Mutations in an antibody Fv against a HigA2-like helix-turn-helix protein

The target is a HigA2-like helix-turn-helix domain-containing protein from Bdellovibrionales.

Target sequence: MKQKNSGSEIAKMLGISQARGMEAVIKAQLISAVLQAAKKEELTHADIAKKSKLPRSAVTGILSGSLQKVTIDRVLKLVEAVGLLAEIRIRKIAA

Starting Fv, with heavy (H:) and light (L:) chains each numbered sequentially: VH: QVQLQQPGSELVRPGASVKLSCKASGYDIGGAYIHWVKQRPGQGLEWIGNIGAATGQPNYNEKFKRKATLTVDTSSNTAYMELSSLTSEDSAVYFCTVPAARYWGQGTSVTVSS VL: DVVMTQTPLSLPVSLGDQASISCRSSQSLLDDDGDTFLHWYLQKPGQSPKLLIYKVSNRFSGVPDRFSGSGSGTDFTLKISRVEAEDLGVYFCSQRSNLQSTFGGGTKLEIK

This is the structural model for those sequences.
């Protein structure tokens, strides 16, 4: 199983800002958690759409991995819809 | 190994209320939906509702919306169902389940007796 | 609400017989995602239901291969190829759709 890279490591590898690297990791982690919870709880894309109040096509698009059009706001609606809450842990960047 | 611990029985009077507990071990309910199911003697199973532990939001079968109140305490890893205005029709075994009815508690037998 | 109808209500058998239990839903259980959340449970006296088959045909962990599920749409079947004493009890089908669950009325598998 491959080790997941931090947002800082991803930003360095892709030549993008730290903020964009963090955003990519956050979205990926949240979407992965949504997929795992949906499988465990037997929630369909239609169920998630109903609970999140998003169109079914939007839910399917987000969960199929089209990250360019995905906002964190929409992903958080999916997180709530599958019965999860997200908590953010902030740490200092080592000098 | 998931275990859902429920009290074995409750004897209650008509018109009273009872609060049933479902304590999970080997399973963190904080990211789950906890479901409740009723079984009257000699009858089938009826889904009462569920509650998302992270949000505290319940969802009810319309038949039970005025009978049951679902809550959850994630700090104690315990879900609760309160049944109100008890009648003889509420005498049943009540189960909790997680996830998607894969694991069931042993059930609480509620007897409503005058 | 989706109504689940099981037949027969009572199924007397001899040990070693094949048993077949039917479950019919009032509407198709095939959802838009291609899933069918039709499950089978066995409940022995004084016990909680135990999952046998999930999503029509998948045996749950530890369930012997003499149990099999099949069906689609509105018609589903649980088969037991060779009934053993530990298989006796009440069998329920269930469905989940539209964030709700309903159960069949049960089939009692008993010795004739």
């Amino acid at each position: 199983m491959k080790q997941k890279n931090s947002g800082s490591e991803i930003a360095k590898m892709l030549g993008i800002s730290q903020a964009r690297g963090m955003e990519a990791v956050i979205k990926a982690q949240l979407i992965s958690a949504v997929l795992q919870a949906a499988k465990k709880e037997e929630l369909t894309h239609a169920d998630i759409a109903k609970k999140s109040k998003l169109p079914r096509s939007a839910v399917t698009g987000i969960l199929s991995g089209s990250l360019q059009k995905v906002t964190i706001d929409r992903v958080l609606k999916l997180v709530e819809a599958v019965g999860l809450l997200a908590e953010i842990r902030i740490r200092k960047i080592a000098a | 190994q998931v275990q859902l611990q429920q009290p074995g029985s409750e004897l209650v009077r008509p018109g009273a209320s009872v609060k049933l507990s479902c304590k999970a071990s080997g399973y963190d309910i904080g990211g789950a939906y906890i479901h409740w199911v009723k079984q009257r003697p000699g009858q089938g199973l009826e889904w009462i509702g569920n509650i998302g532990a992270a949000t505290g939001q319940p969802n009810y079968n319309e038949k039970f919306k005025r009978k049951a109140t679902l809550t959850v305490d994630t700090s104690s890893n315990t879900a609760y169902m309160e049944l109100s205005s008890l009648t003889s029709e509420d005498s049943a075994v009540y189960f909790c389940t997680v996830p998607a009815a894969r694991y069931w508690g042993q059930g609480t037998s509620v007897t409503v007796s005058s | 609400d989706v109504v689940m109808t099981q037949t027969p209500l009572s199924l007397p058998v001899s040990l070693g017989d094949q048993a077949s239990i039917s479950c019919r839903s009032s509407q198709s259980l095939l959802d838009d995602d291609g899933d069918t959340f039709l499950h089978w449970y066995l409940q022995k006296p004084g016990q909680s239901p135990k999952l046998l088959i999930y999503k029509v045909s998948n045996r749950f962990s530890g369930v012997p291969d003499r149990f099999s599920g099949s069906g689609s749409g509105t018609d589903f079947t649980l088969k037991i190829s060779r009934v053993e004493a530990e298989d006796l009890g009440v069998y329920f089908c269930s469905q989940r759709s539209n964030l709700q669950s309903t159960f069949g009325g049960g089939t009692k598998l008993e010795i004739k």

All structures and binding outcomes are computed, and none has been tested by experiment.

1. The L:L99V candidate is set against the starting design, and its predicted binding is about the same. In CDR-L3, L:L99 rests against target D47 and K51, whereas the shorter valine has no lasting contact. The Fv also docks differently, so the tie does not show that leucine is dispensable in the original arrangement. The starting design remains the current lead.

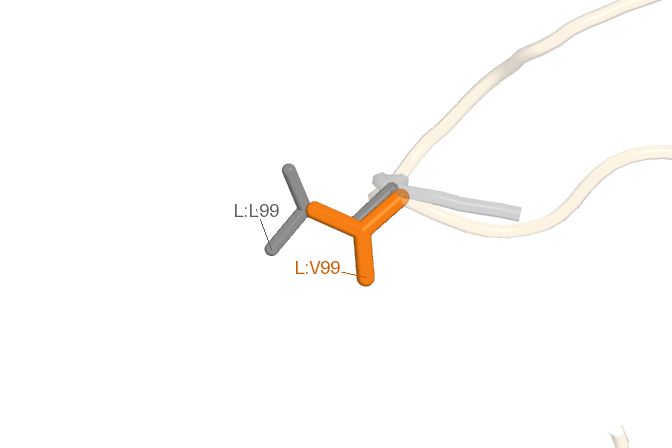
L:L99V is shown with the earlier binder laid onto the new pose, the old side chain gray and the new orange; target residues, blue elsewhere, are too distant to draw. Dashes in these pictures mark polar contacts in a single prediction; the text follows the consensus of the predictions, so the two can differ.

2. With L:R96S, modelled binding drops below that of the current lead. The CDR-L3 arginine lies against target E42, hydrogen-bonds to its backbone and forms a salt bridge with D47. The serine variant cannot be placed reliably, plausibly because this acidic patch suits a long, positively charged side chain.

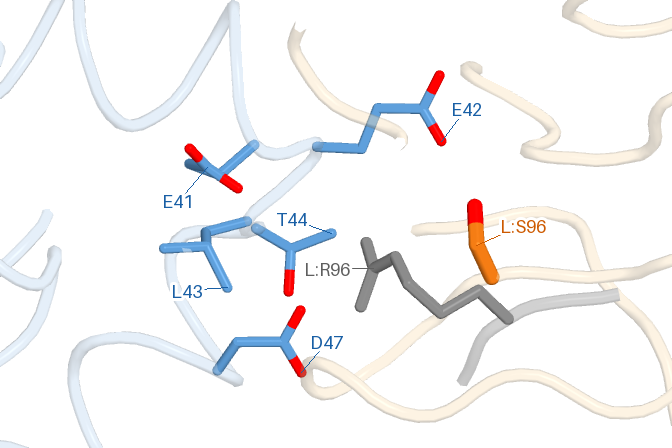
L:R96S is laid onto the earlier pose beside target E42, T44 and D47.

3. Against the target, H:G30L/H:G31L/L:F37H is predicted to perform worse than the current lead. Both CDR-H1 glycines graze target G83, and H:G31 also skims K40, E41 and L84, while L:F37 in CDR-L1 covers target E42 and T44. No dependable complex emerges for the candidate. The leucines may crowd a close approach, or histidine may pack less well, but these effects cannot be separated.

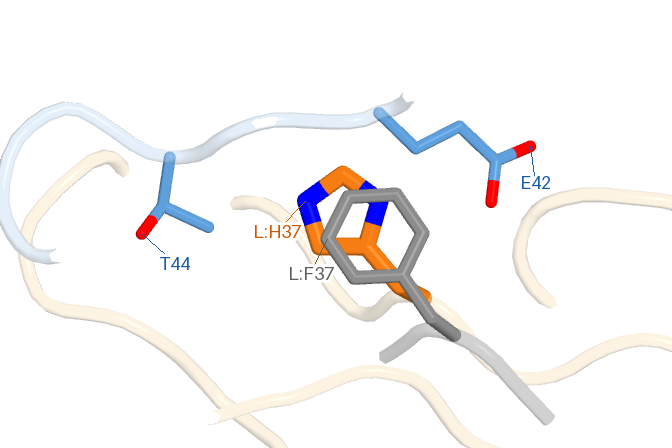
L:F37H is shown with target E42 and T44.

4. In H:A54I/H:A100K, predicted recognition of the target is poorer than in the current lead. H:A54 in CDR-H2 meets target L84 and L85, and H:A100 in CDR-H3 meets E42. Isoleucine beside leucines and lysine beside glutamate look complementary, yet the candidate's placement is uncertain. At least one site may lack room for a larger side chain.

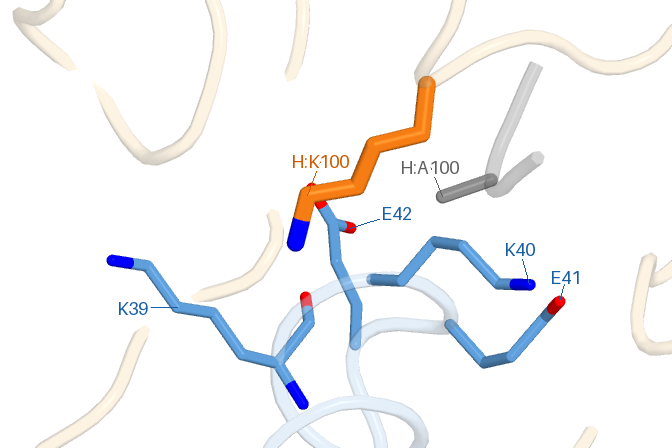
H:A100K is laid onto the earlier pose near target K40, E41 and E42.

5. If H:G31A/H:A54L/L:N98T is made, the Fv is expected to bind worse than the current lead. Two mutations add bulk near target G83 to L85, and the third replaces the CDR-L3 amide that hydrogen-bonds to target K50. The new contacts cannot be assigned with confidence. Enlarging H:A54 again accompanies a loss, although it is not isolated as the cause.

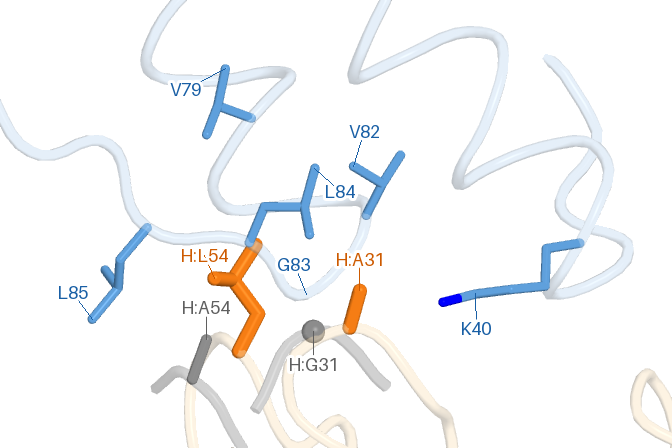
H:G31A and H:A54L are laid onto the earlier pose near target K40, G83, L84 and L85.

6. For the Fv carrying L:F37N, computed association is disfavored relative to the current lead. Asparagine replaces the ring that covers target E42 and T44, and no clear binding arrangement results. As the mutation is made alone, it suggests that a broad nonpolar face is useful here, even against polar residues.

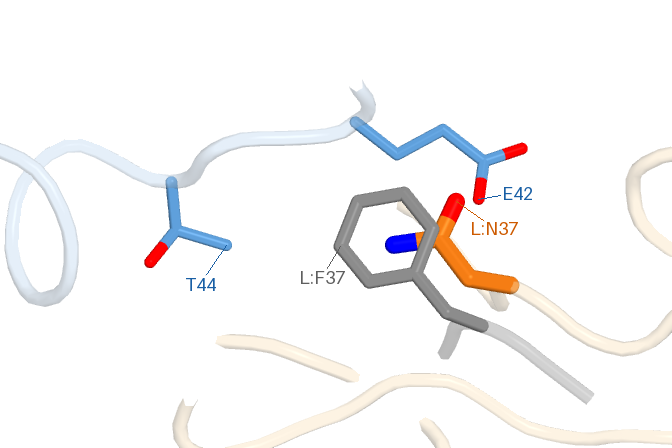
L:F37N appears beside target E42 and T44.

7. The H:P99N candidate is set against the current lead, and its predicted binding is superior. The CDR-H3 proline presses against target K40, which asparagine only brushes. The contacts do not explain the gain, though releasing proline's backbone constraint may let the loop settle better. The mutation is carried forward.

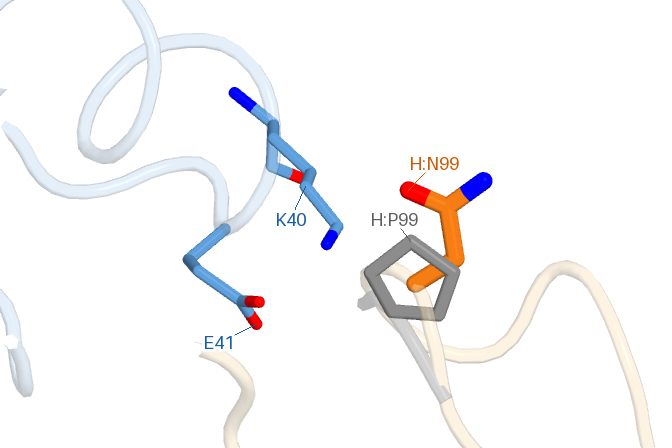
H:P99N is shown with target K40 and E41.

8. With H:P58T/H:R102Y, modelled binding rises above that of the current lead. In CDR-H3, arginine's salt bridge to target E42 gives way to a tyrosine that both hydrogen-bonds to E42 and lies against it. Neither residue at H:58, in CDR-H2, holds a target contact. Tyrosine is thus the likelier contributor, although an indirect effect of threonine is possible. Both mutations are kept.

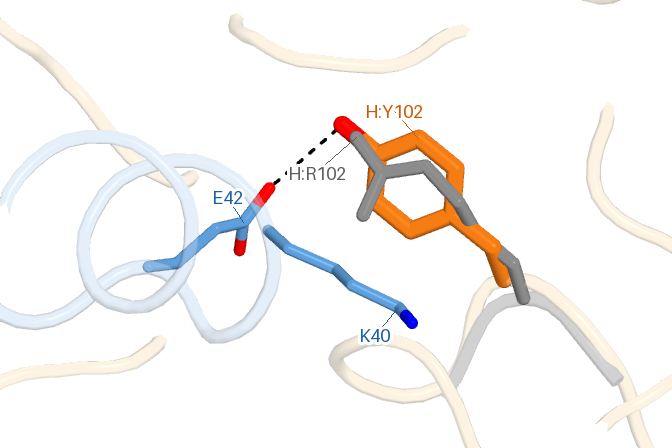
H:R102Y is shown with target K40 and E42.

9. Against the target, H:Y33S is predicted to perform far worse than the current lead. The CDR-H1 tyrosine spans target E41, V82 and G83, and its backbone hydrogen-bonds to E41. Serine retains only the packing against E41, and H:Y102 also loses its packing against target E42. The ring appears to bridge two segments of the target and help seat CDR-H3.

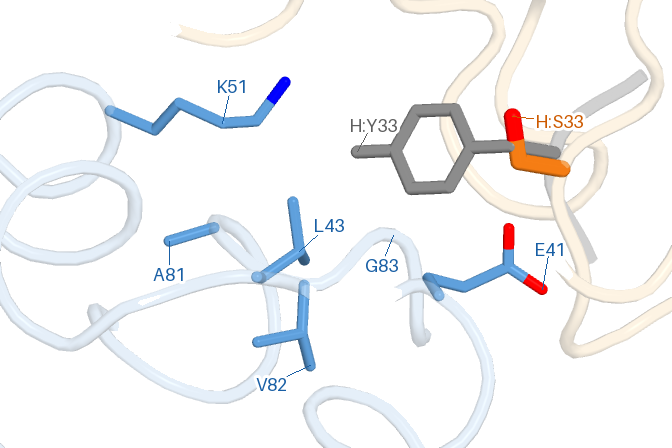
H:Y33S is shown among target E41, K51, V82 and G83.

10. In H:Y102N/L:L99F, predicted recognition is poorer than in the current lead. Asparagine gives up both the hydrogen bond and the packing that tyrosine offers target E42. Phenylalanine keeps leucine's contacts with target D47 and K51 but exchanges K50 for L43, and H:N59 gains a hydrogen bond to K51. The loss at E42 plausibly outweighs these additions, though neither mutation is tested alone.

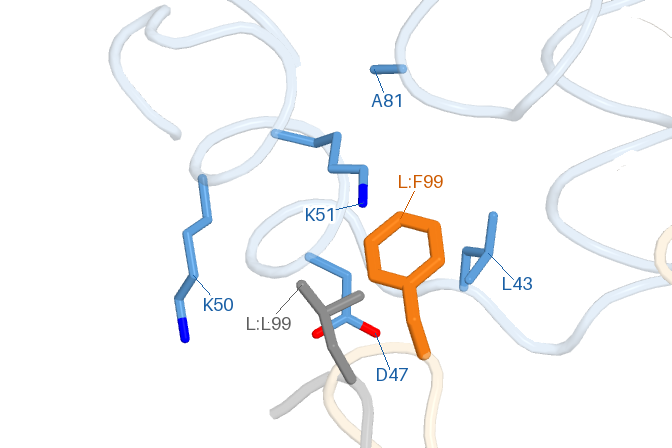
L:L99F is shown with target L43, D47, K50 and K51.

11. If H:A100S/L:N98K is made, the Fv is expected to bind far worse than the current lead. Alanine's packing against target E41 and E42 is replaced by a serine hydrogen bond to the E41 backbone. L:N98 lightly touches target D47 and K50, whereas lysine finds no stable partner, perhaps being repelled by K50. The Fv docks differently, so the new hydrogen bond is not simply an addition to the old interface.

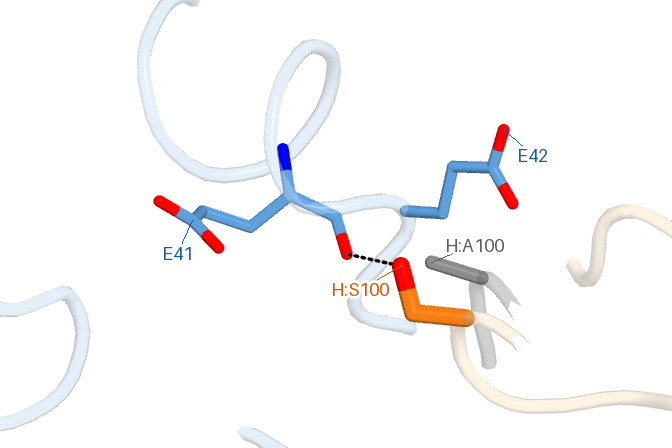
H:A100S is shown near target E41 and E42, with the earlier binder laid onto the new pose.

12. For the Fv carrying H:Y33N/H:T55S/L:H39R, computed association is strongly disfavored relative to the current lead. The mutations remove the bridging tyrosine, trim a CDR-H2 threonine that rests on target G83 and L85, and replace a CDR-L1 histidine that hydrogen-bonds to target E42. The resulting complex is too uncertain to read. Judging from H:Y33S, loss of the ring could suffice, which leaves the other two mutations unresolved.

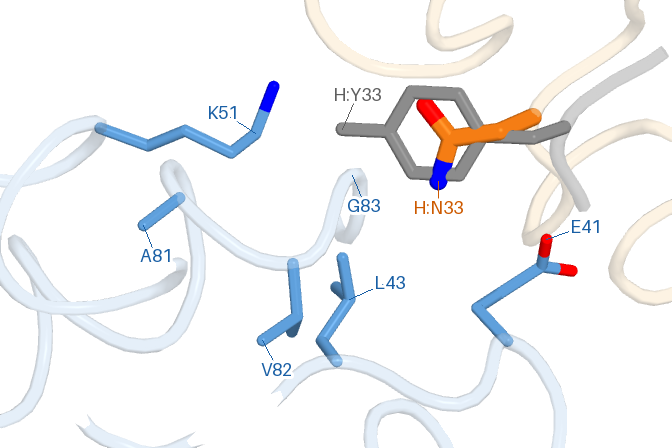
H:Y33N is shown among target E41, A81, V82 and G83.

13. The H:G31D/L:R96K candidate is set against the current lead, and its predicted binding is inferior. H:G31 skims target E41, G83 and L84, but the aspartate sits elsewhere, against T44 and hydrogen-bonded to the backbone of H45. Where L:R96 lies against target E42, lysine forms a salt bridge with it and a hydrogen bond to the K40 backbone. These attractive contacts belong to a different docking, possibly because aspartate fits poorly in the glycine's site.

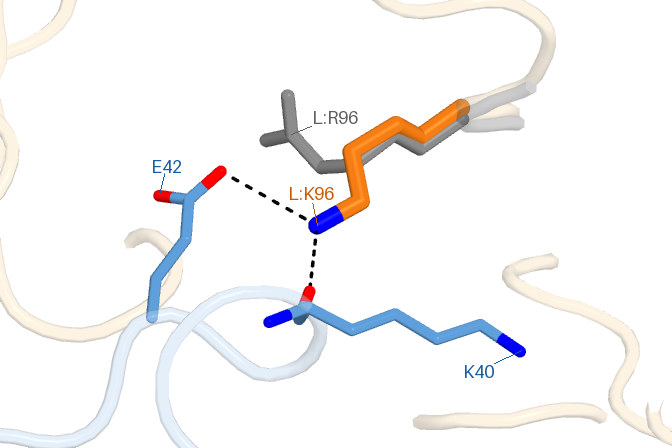
L:R96K is shown near target K40 and E42, with the earlier binder laid onto the new pose.

14. With L:N98Y, modelled binding drops far below that of the current lead. Although the asparagine only grazes target D47 and K50, the tyrosine variant has no reliable placement. A light contact evidently need not mean spare room: the ring may crowd the target helix or distort CDR-L3.

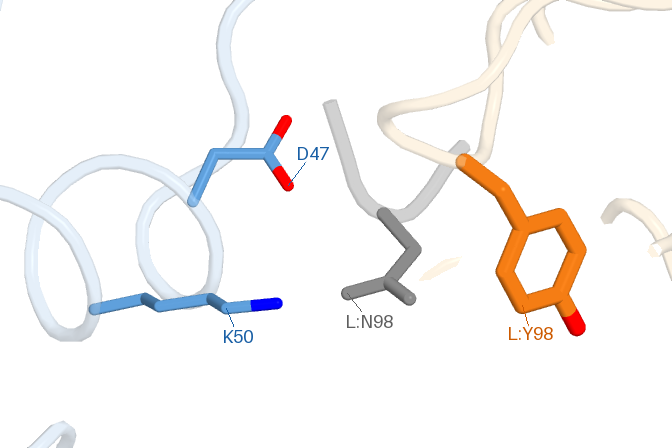
L:N98Y is laid onto the earlier pose beside target D47 and K50.

15. Against the target, L:N98H is predicted to perform far worse than the current lead. Histidine is smaller than tyrosine and, like asparagine, can donate and accept hydrogen bonds, yet no well-defined complex replaces the one with asparagine beside target D47 and K50. Together with the threonine and lysine candidates, which carry other mutations, this suggests a preference for asparagine's particular shape.

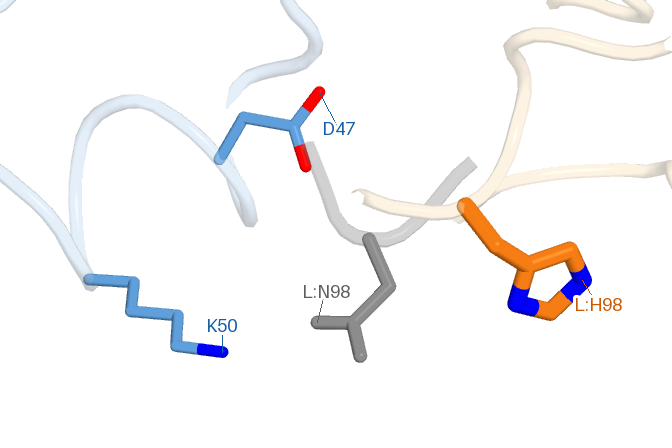
L:N98H is laid onto the earlier pose beside target D47 and K50.

16. In L:D33Q/L:R96K/L:S101I, predicted recognition is improved over the current lead. In CDR-L1, L:D33 lies against target T44 and H45, hydrogen-bonds to the H45 backbone and pairs with R56. Glutamine engages only H45, by packing and a hydrogen bond, and L:D32 loses its packing against R56. L:K96 hydrogen-bonds to the backbone of target E42 in place of arginine's packing, while L:101 in CDR-L3 has no persistent contact before or after. These contacts do not readily explain the gain, and no single mutation can be credited, but lysine at L:96 is evidently acceptable in this company. All three are kept.

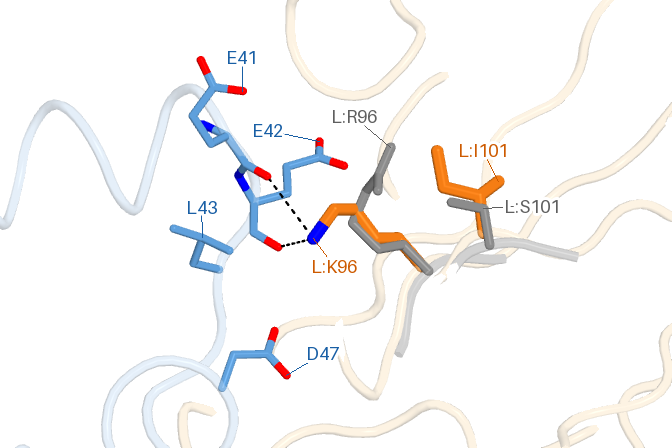
L:R96K and L:S101I are shown with target E41, E42, L43 and D47.

The best design overall is this last candidate, which carries H:P58T/H:P99N/H:R102Y/L:D33Q/L:R96K/L:S101I. It is predicted to bind far better than the starting Fv, with moderate confidence in the modelled interface.

Final sequence: VH: QVQLQQPGSELVRPGASVKLSCKASGYDIGGAYIHWVKQRPGQGLEWIGNIGAATGQTNYNEKFKRKATLTVDTSSNTAYMELSSLTSEDSAVYFCTVNAAYYWGQGTSVTVSS VL: DVVMTQTPLSLPVSLGDQASISCRSSQSLLDDQGDTFLHWYLQKPGQSPKLLIYKVSNRFSGVPDRFSGSGSGTDFTLKISRVEAEDLGVYFCSQKSNLQITFGGGTKLEIK

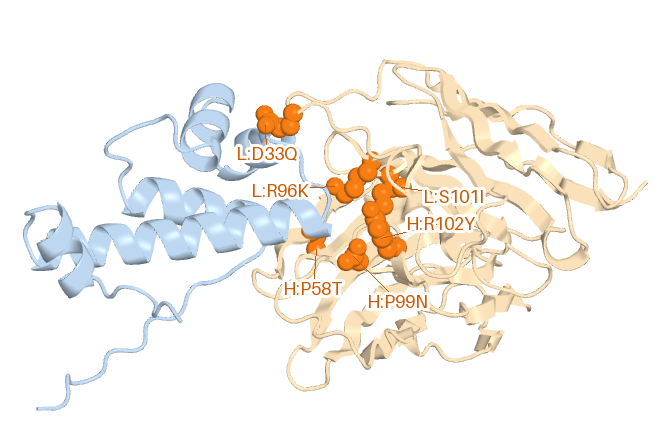
The whole final complex has the target in pale blue, the Fv in pale orange and the side chains that differ from the start as orange spheres.

The predictions favor a binder that surrounds target E42 with both packing and hydrogen bonds: aromatic rings at H:Y102 and L:F37, a small side chain at H:A100, histidine at L:H39 and a long basic residue at L:96. Beside this cluster, they favor a large ring at H:Y33 spanning target E41, V82 and G83, with compact H:A54 and H:T55 against the stretch from G83 to L85. L:N98 and L:L99 supply a small amide and an aliphatic side chain to the target helix bearing D47, K50 and K51. Polar partners complete the interface, with H:Q57 at target K51, L:Q33 at H45 and L:D32 at R56. Asparagine is also preferred to proline at H:99, despite making little contact.

The same predictions argue most directly against small polar replacements for H:Y33, L:F37 or the basic residue at L:96, and against rings at L:N98. Enlarging H:G31, H:A54 or H:A100 also looks unfavorable, though that evidence comes only from combined mutations. New hydrogen bonds or salt bridges bring no predicted benefit here when they come with a change in how the Fv docks.